Mutating a nanobody against a DUF4154 domain-containing protein

The target is a DUF4154 domain-containing protein from Bacteroidota: MKMFKALAVAALLISGSTYAQERSVEEVYSMMVFNFTKYVQWPDHAGSGEFVIGVVGNADIYNTLNGWYGGKPRGTKTYVIKKFANASEVTDCHVLFIDKSKSSEFEAANNKVKGKGTLVITDKNGLGEKGSGINFKMVDNKLKFELNQKAIEASNLKVSGALSSMAILI

The starting nanobody, numbered sequentially rather than by an antibody scheme: QVQLVQSGGGLVQAGGSLRLSCAASVRIRSFSGMGWYRQAPGKQRELVADILVADMTIYADSGKGRFTISRDNAKNTVYLQMNRLKPEDTAVYYCHAQYYNDPEDEAWGQGTQVTVSS

The two are predicted to dock like this:
Amino acid sequence: MKMFKALAVAALLISGSTYAQERSVEEVYSMMVFNFTKYVQWPDHAGSGEFVIGVVGNADIYNTLNGWYGGKPRGTKTYVIKKFANASEVTDCHVLFIDKSKSSEFEAANNKVKGKGTLVITDKNGLGEKGSGINFKMVDNKLKFELNQKAIEASNLKVSGALSSMAILI
Amino acid sequence: QVQLVQSGGGLVQAGGSLRLSCAASVRIRSFSGMGWYRQAPGKQRELVADILVADMTIYADSGKGRFTISRDNAKNTVYLQMNRLKPEDTAVYYCHAQYYNDPEDEAWGQGTQVTVSS
């Protein structure tokens, strides 16, 4: 167990650091979720209120997002991070991250937010093709993501050309 | 307050190349992303390129295929290599950084002029 965690962290985040200051997968995913919000435009982007990021099945990602961004301004909106134990708890949100551990509940969670201006983000092979808007993927030991243009359009989201240019388009 | 110190830029003929540099006063691992924006006279500031966590790079269409962003963590520096420059690339180029743990905490470099003569 220790060997797998150390190798995964070292392989993912070795960038000349000689100390245990490497970022965890959960921190990297949390930073990427935030980054995606900068390159996507929601139908209600001009309004005030909450900008809700929902997290299904990952307390560490929830705690990281909430500690970093919860309660902070996003233009005229405020970031709100919500934790969902499973698909049945999902409510409307601007972003829905579905943890790999809850991939079996993808269809149920996705159906709750489909067509409602929600960017769905997943981390399991095949879920991009099944309708996740963004799906994280490891390619040659580098973190990449798939972008499902049909799913994005069906959710009435606009993705910048800059973001789509770095994506694996599906 | 982090400082982003830019160097490079100047006057170049169309078809030429320039390399912009941006050195940060802190470790660039403090940022969720660093990159370059530009502003031509009478235009709004626009993204040119970003380099994000895990070395993911993003390019605006205007420079795609001609511009390359890179970073050197040991030197706390981000670079923009600009090849096959066009007069339309004439602008002030600004280095930008976004802290990973606060959406309102970002920094801008002082700007550097790039002028591409026809």

Every structure and outcome here is a computational prediction, and none comes from an experiment.

Round 1. The D55S variant shows essentially unchanged predicted binding relative to the starting design. Neither aspartate nor serine at this CDR2 position keeps a steady contact with the target, so the negative charge appears dispensable. The starting design is retained.

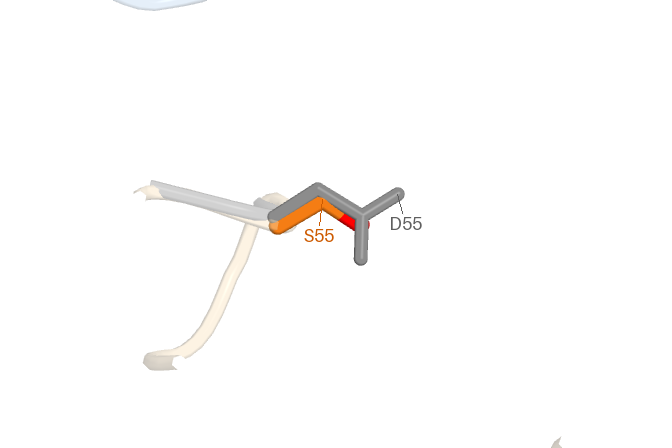
The D55S site, with the old side chain in gray and the new one in orange; target residues, blue in the close-ups, are too distant to appear here. These views use one predicted model apiece and draw its polar contacts as dashes; the text counts only contacts that most of the models share.

Round 2. Consider Y100R, which is predicted to worsen binding greatly. In CDR3, Y100 lies against target R23, M31 and W68, and its backbone hydrogen-bonds to target Y69. Arginine keeps the M31 and Y69 contacts but loses W68 and brings a positive charge near R23. The pose shifts, and nanobody R29 meets target E22. Lost aromatic packing and charge repulsion probably both contribute, and Y100 stays.

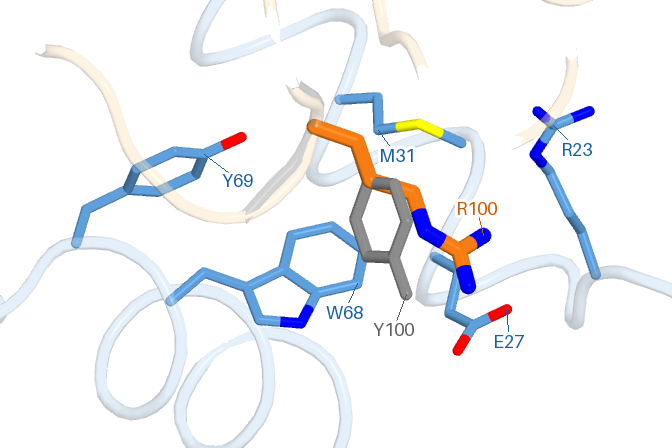
Y100R with target R23, E27, M31, W68 and Y69.

Round 3. For the R27N variant, computed binding is on par with that of the best design so far. This CDR1 position has no lasting target contact as either arginine or asparagine, which may be why the swap matters so little. The mutation is not kept.

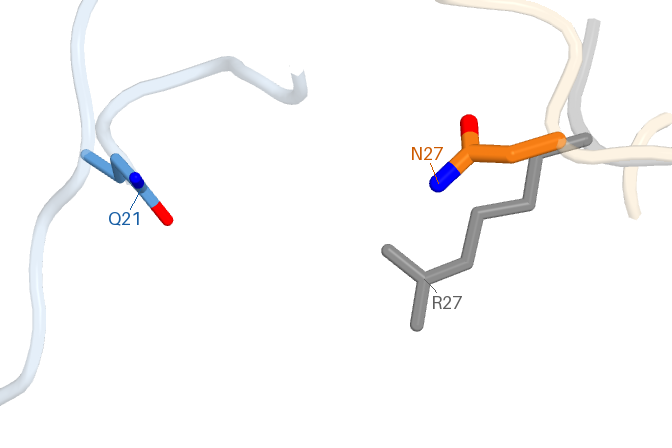
R27N beside target Q21.

Round 4. The D105N variant shows better predicted binding. This CDR3 residue makes no steady target contact before or after its carboxylate becomes a neutral amide. Elsewhere in the loop, however, Q98 gains contact with target K38, and E104 forms a hydrogen bond to the backbone of target G75. The benefit may therefore be indirect, arising from how the loop settles. This variant becomes the best design so far.

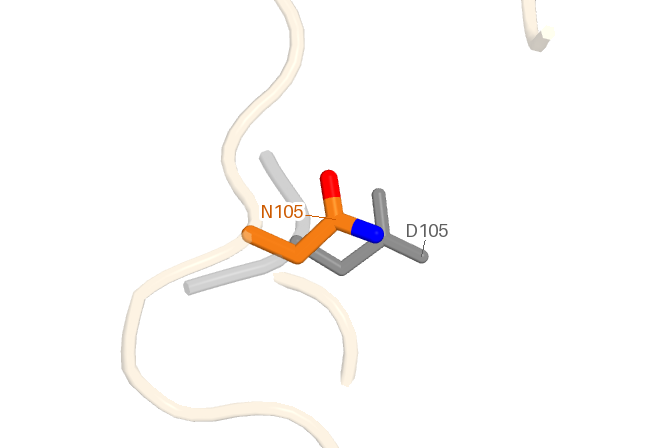
D105N, with no target residue near enough to draw.

Round 5. Consider L52V, which tends to worsen modelled binding. In CDR2, L52 touches target M32 and N35, whereas the shorter valine reaches only N35. Nanobody S32 gains contact with target F34, but nanobody Q98 loses a hydrogen bond to target K38. Leucine's reach toward the nonpolar M32 side chain seems useful, and L52 stays.

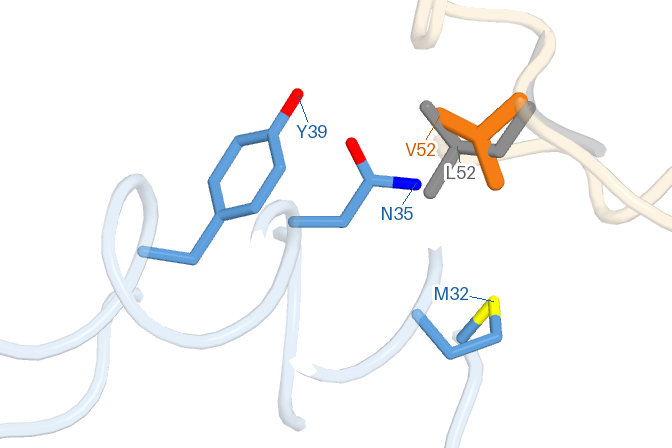
L52V with target M32, N35 and Y39.

Round 6. For the I58A variant, predicted binding is far stronger than that of the best design so far. In CDR2, I58 rests against target Y39, A162 and M166, and alanine keeps only the latter two. Nanobody L52 now meets Y39, while target K38 gains a hydrogen bond from framework Y37 and a salt bridge with CDR2 D50. Nanobody Q98 lets go of K38, and nanobody E104 loses its bond to target G75. Removing bulk plausibly lets this face of the nanobody settle into better polar pairings. I58A is carried forward alongside D105N.

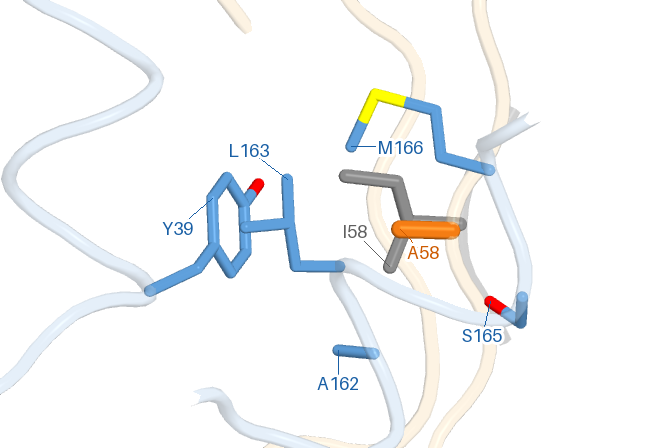
I58A with target Y39, A162, L163, S165 and M166.

Round 7. The L52R variant shows much poorer predicted binding. By now L52 sits among target M32, N35, Y39 and M166. Arginine hydrogen-bonds to N35 and Y39 and still touches M166, but it loses M32, and the links from nanobody Y37 and D50 to target K38 disappear. The new hydrogen bonds apparently cannot repay those losses or the cost of placing a charge in a largely nonpolar site. L52 is retained.

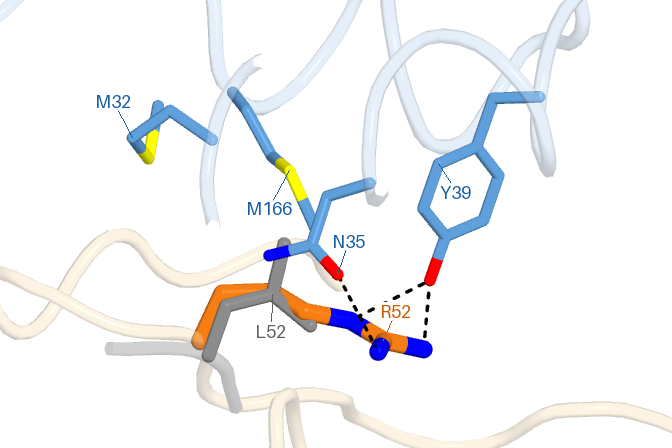
L52R among target M32, N35, Y39 and M166.

Round 8. Consider R29H, which is expected to leave binding about where it is. In CDR1, R29 makes a backbone hydrogen bond to target R23, with the two positive side chains close together. Histidine keeps that bond, relieves the charge pairing, and adds packing and another hydrogen bond to R23. These attractive-looking contacts bring no clear advantage, so R29 stays.

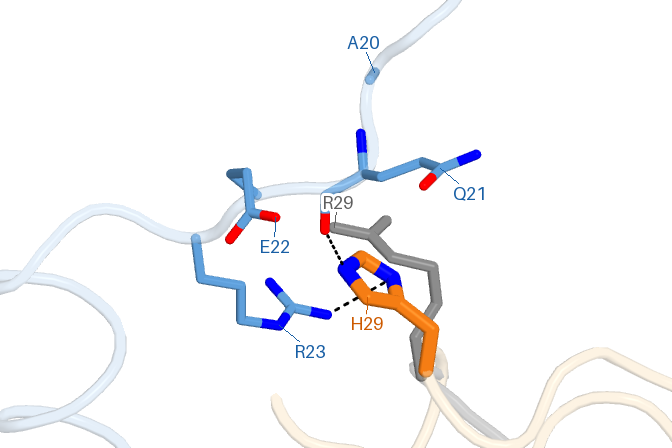
R29H with target A20, Q21, E22 and R23.

Round 9. For the Y100F variant, modelled binding matches that of the best design so far. Phenylalanine preserves the contacts with target M31 and W68 and the backbone bond to target Y69, and it also touches target R23. Set beside Y100R, this suggests that the aromatic ring matters and the hydroxyl is optional. The design keeps Y100.

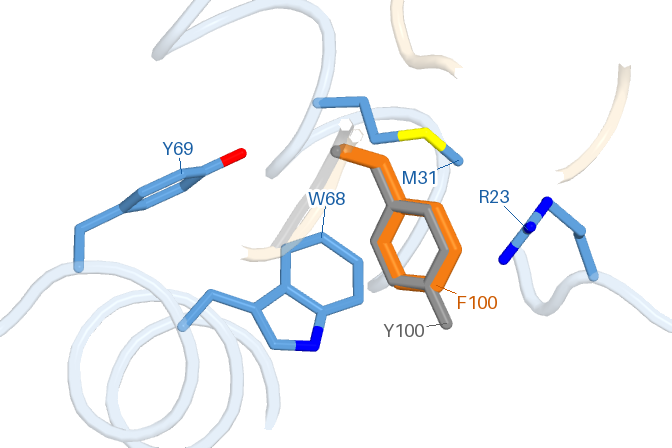
Y100F with target R23, M31, W68 and Y69.

Round 10. The R29E variant shows little change in predicted binding. Glutamate removes the like charge beside target R23 but forms no salt bridge with it, leaving just the backbone hydrogen bond. Arginine, histidine and glutamate all share that bond, which may explain why they fare alike. The mutation is set aside.

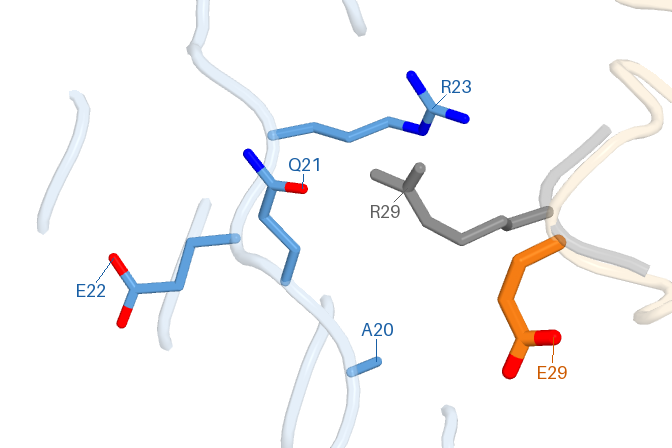
R29E with target A20, Q21, E22 and R23.

Round 11. Consider T57I, which tends to leave computed binding alone. Both threonine and isoleucine at this CDR2 position only graze target S165 and M166. A more hydrophobic side chain presumably earns little when it has so little target surface to cover. T57 remains.

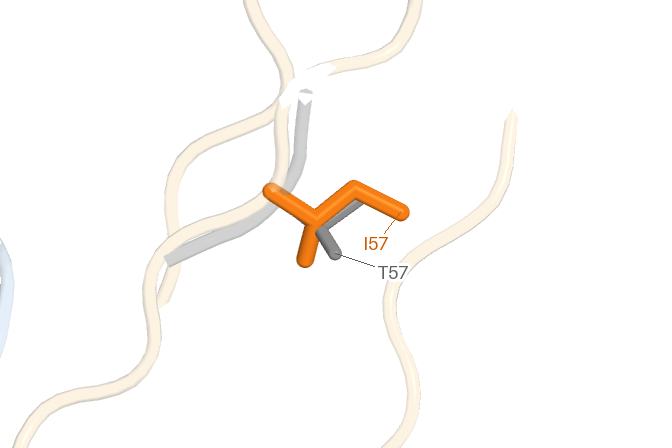
T57I, with no target residue close enough to be shown.

Round 12. For the P103T variant, predicted binding is level with that of the best design so far. In CDR3, P103 nestles among target F34, Y69, K72 and Y79. Threonine keeps all of these and adds a hydrogen bond to the backbone of target P73. This aromatic pocket seems to accept a compact side chain without requiring proline's ring. With no clear gain, P103 stays.

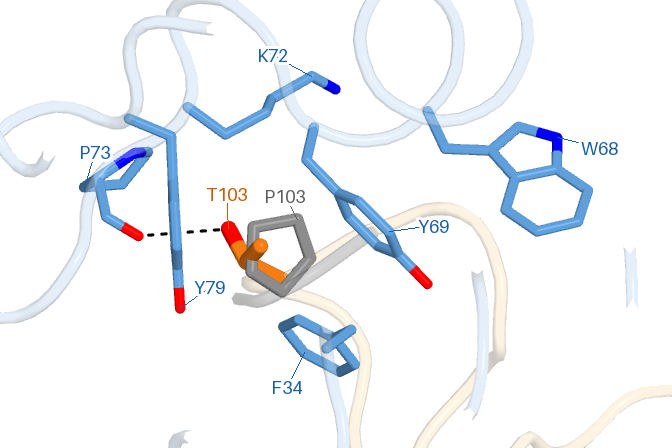
P103T with target F34, W68, Y69, K72, P73 and Y79.

Round 13. The L52M variant shows poorer modelled binding. Methionine holds on to target N35, Y39 and M166 but loses M32. Nanobody E104 regains its bond to target G75, while nanobody Y37 and D50 lose their links to target K38. Valine, arginine and methionine all miss M32, which suggests that leucine's shape matters as well as its hydrophobicity. L52 is kept.

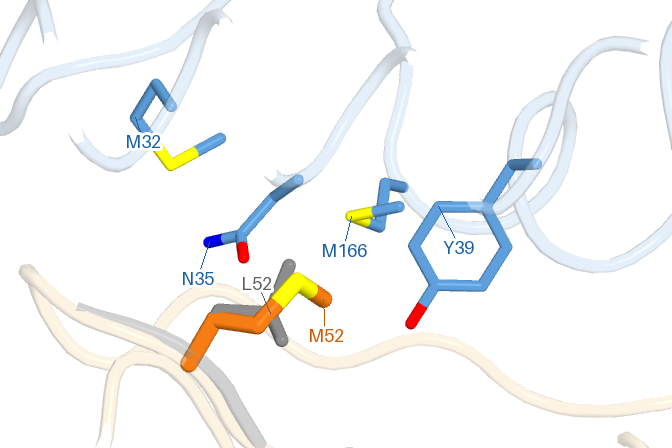
L52M among target M32, N35, Y39 and M166.

Round 14. Consider P103E, which is predicted to weaken binding. Glutamate still touches target F34 and Y79, reaches target R74 and hydrogen-bonds to Y79, but it gives up target Y69 and K72. Nanobody V53 also loses contact with target V28. A longer, charged side chain probably fills this pocket less well than proline or threonine, and the mutation is dropped.

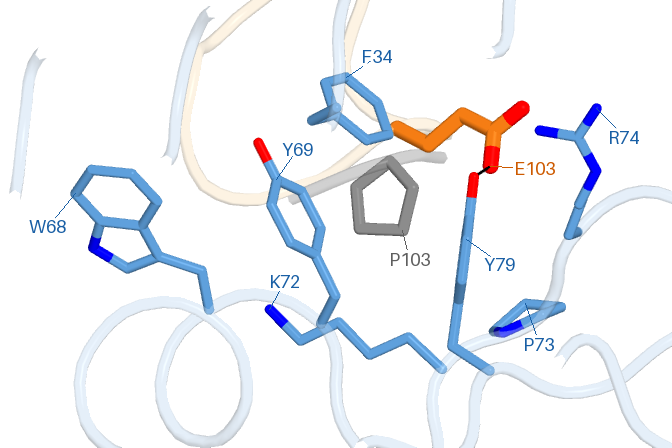
P103E with target F34, W68, Y69, K72, P73, R74 and Y79.

Round 15. For the A58P variant, computed binding is comparable to that of the best design so far. Proline keeps alanine's contacts with target A162 and M166 and adds target Y39, which nanobody L47 now touches too. Contact with Y39 therefore seems harmless in itself, and isoleucine's drawback is more likely its branched bulk. A58 stays.

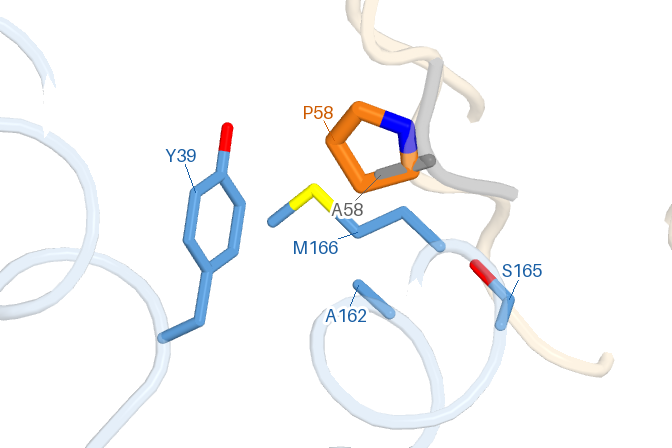
A58P with target Y39, A162, S165 and M166.

Round 16. The D55I variant shows far poorer predicted binding. Where aspartate has no steady contact, isoleucine just brushes target L143. Meanwhile nanobody S32 loses a hydrogen bond to target N35, and nanobody Y37 and D50 lose their links to target K38. Since serine is tolerated here, losing the charge is an unlikely cause. A bulky, β-branched residue may disturb CDR2, though the local contacts do not settle this. D55 is retained.

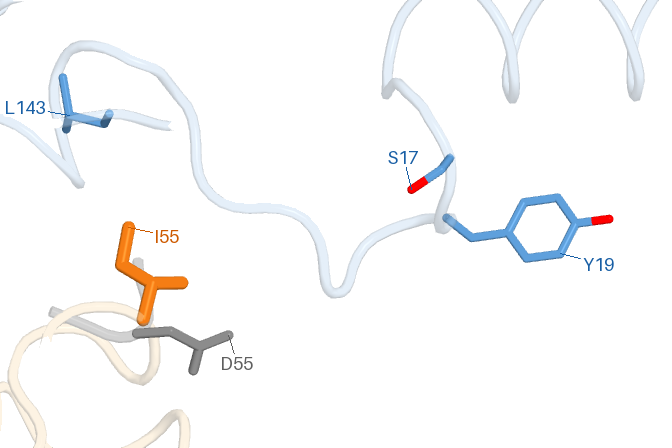
D55I with target S17, Y19 and L143.

Round 17. Consider N101G, which tends to worsen computed binding. In CDR3, N101 leans on target W68 and makes a backbone hydrogen bond to target K72. Glycine keeps the bond but has no side chain to offer W68. That loss, perhaps together with a more flexible loop, is the likely cost, and N101 stays.

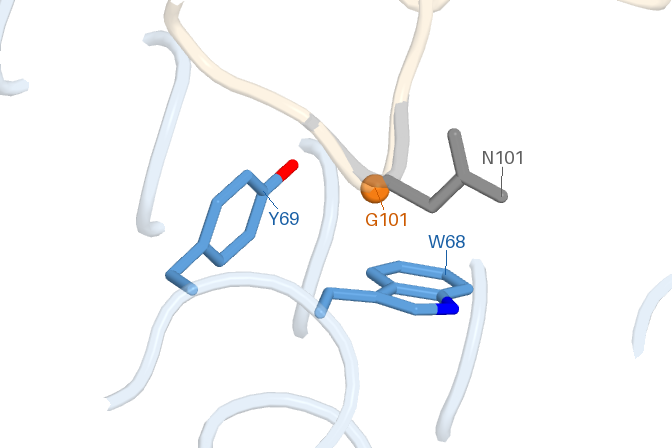
N101G with target W68 and Y69.

Round 18. For the R27T variant, predicted binding is on par with that of the best design so far. Like arginine and asparagine, threonine finds no steady partner on the target, so this position appears to contribute little. The mutation is not adopted.

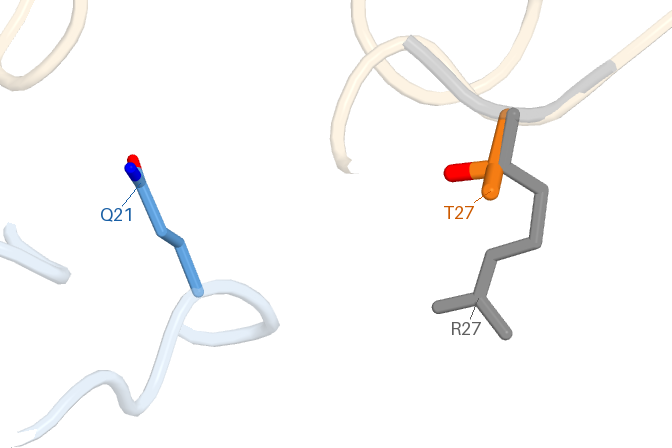
R27T beside target Q21.

The best design overall carries I58A and D105N. It is predicted to bind far better than the starting nanobody, and its interface is modelled with confidence.

Its sequence is: QVQLVQSGGGLVQAGGSLRLSCAASVRIRSFSGMGWYRQAPGKQRELVADILVADMTAYADSGKGRFTISRDNAKNTVYLQMNRLKPEDTAVYYCHAQYYNDPENEAWGQGTQVTVSS

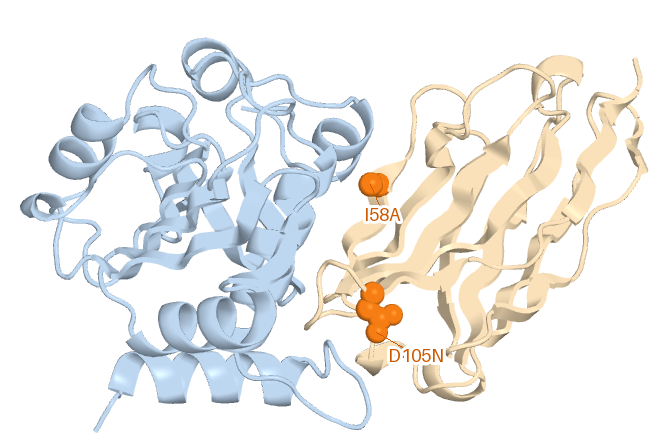
The whole final complex, with the target in pale blue, the nanobody in pale orange and the side chains that differ from the start as orange spheres.

The predictions favor a binder that covers the target's nonpolar surfaces with CDR2 and CDR3. In CDR2, V53 and M56 join L52 around target M32, with M56 extending to target L143, K144, F145 and M166. Of these, only position 52 is varied here, and leucine outperforms shorter, more flexible and charged replacements. Position 58 does best with a compact residue, alanine or proline, against target A162 and M166. The links from nanobody Y37 and D50 to target K38 look worth protecting, since they appear with the largest gain and vanish in several setbacks.

In CDR3, the predictions favor an aromatic ring at 100 against target M31 and W68, a side chain at 101 that reaches W68, and proline or threonine at 103 among target F34, Y69, K72 and Y79. Asparagine is preferred to aspartate at 105, apparently for indirect reasons. Nanobody positions 27, 29 and 57 tolerate the substitutions tried but gain nothing from them.

The predictions disfavor arginine at nanobody positions 52 and 100, glutamate at 103, glycine at 101, and isoleucine at 55 or 58. Against this target, they reward a well-fitting side chain more reliably than one that simply adds a hydrogen bond.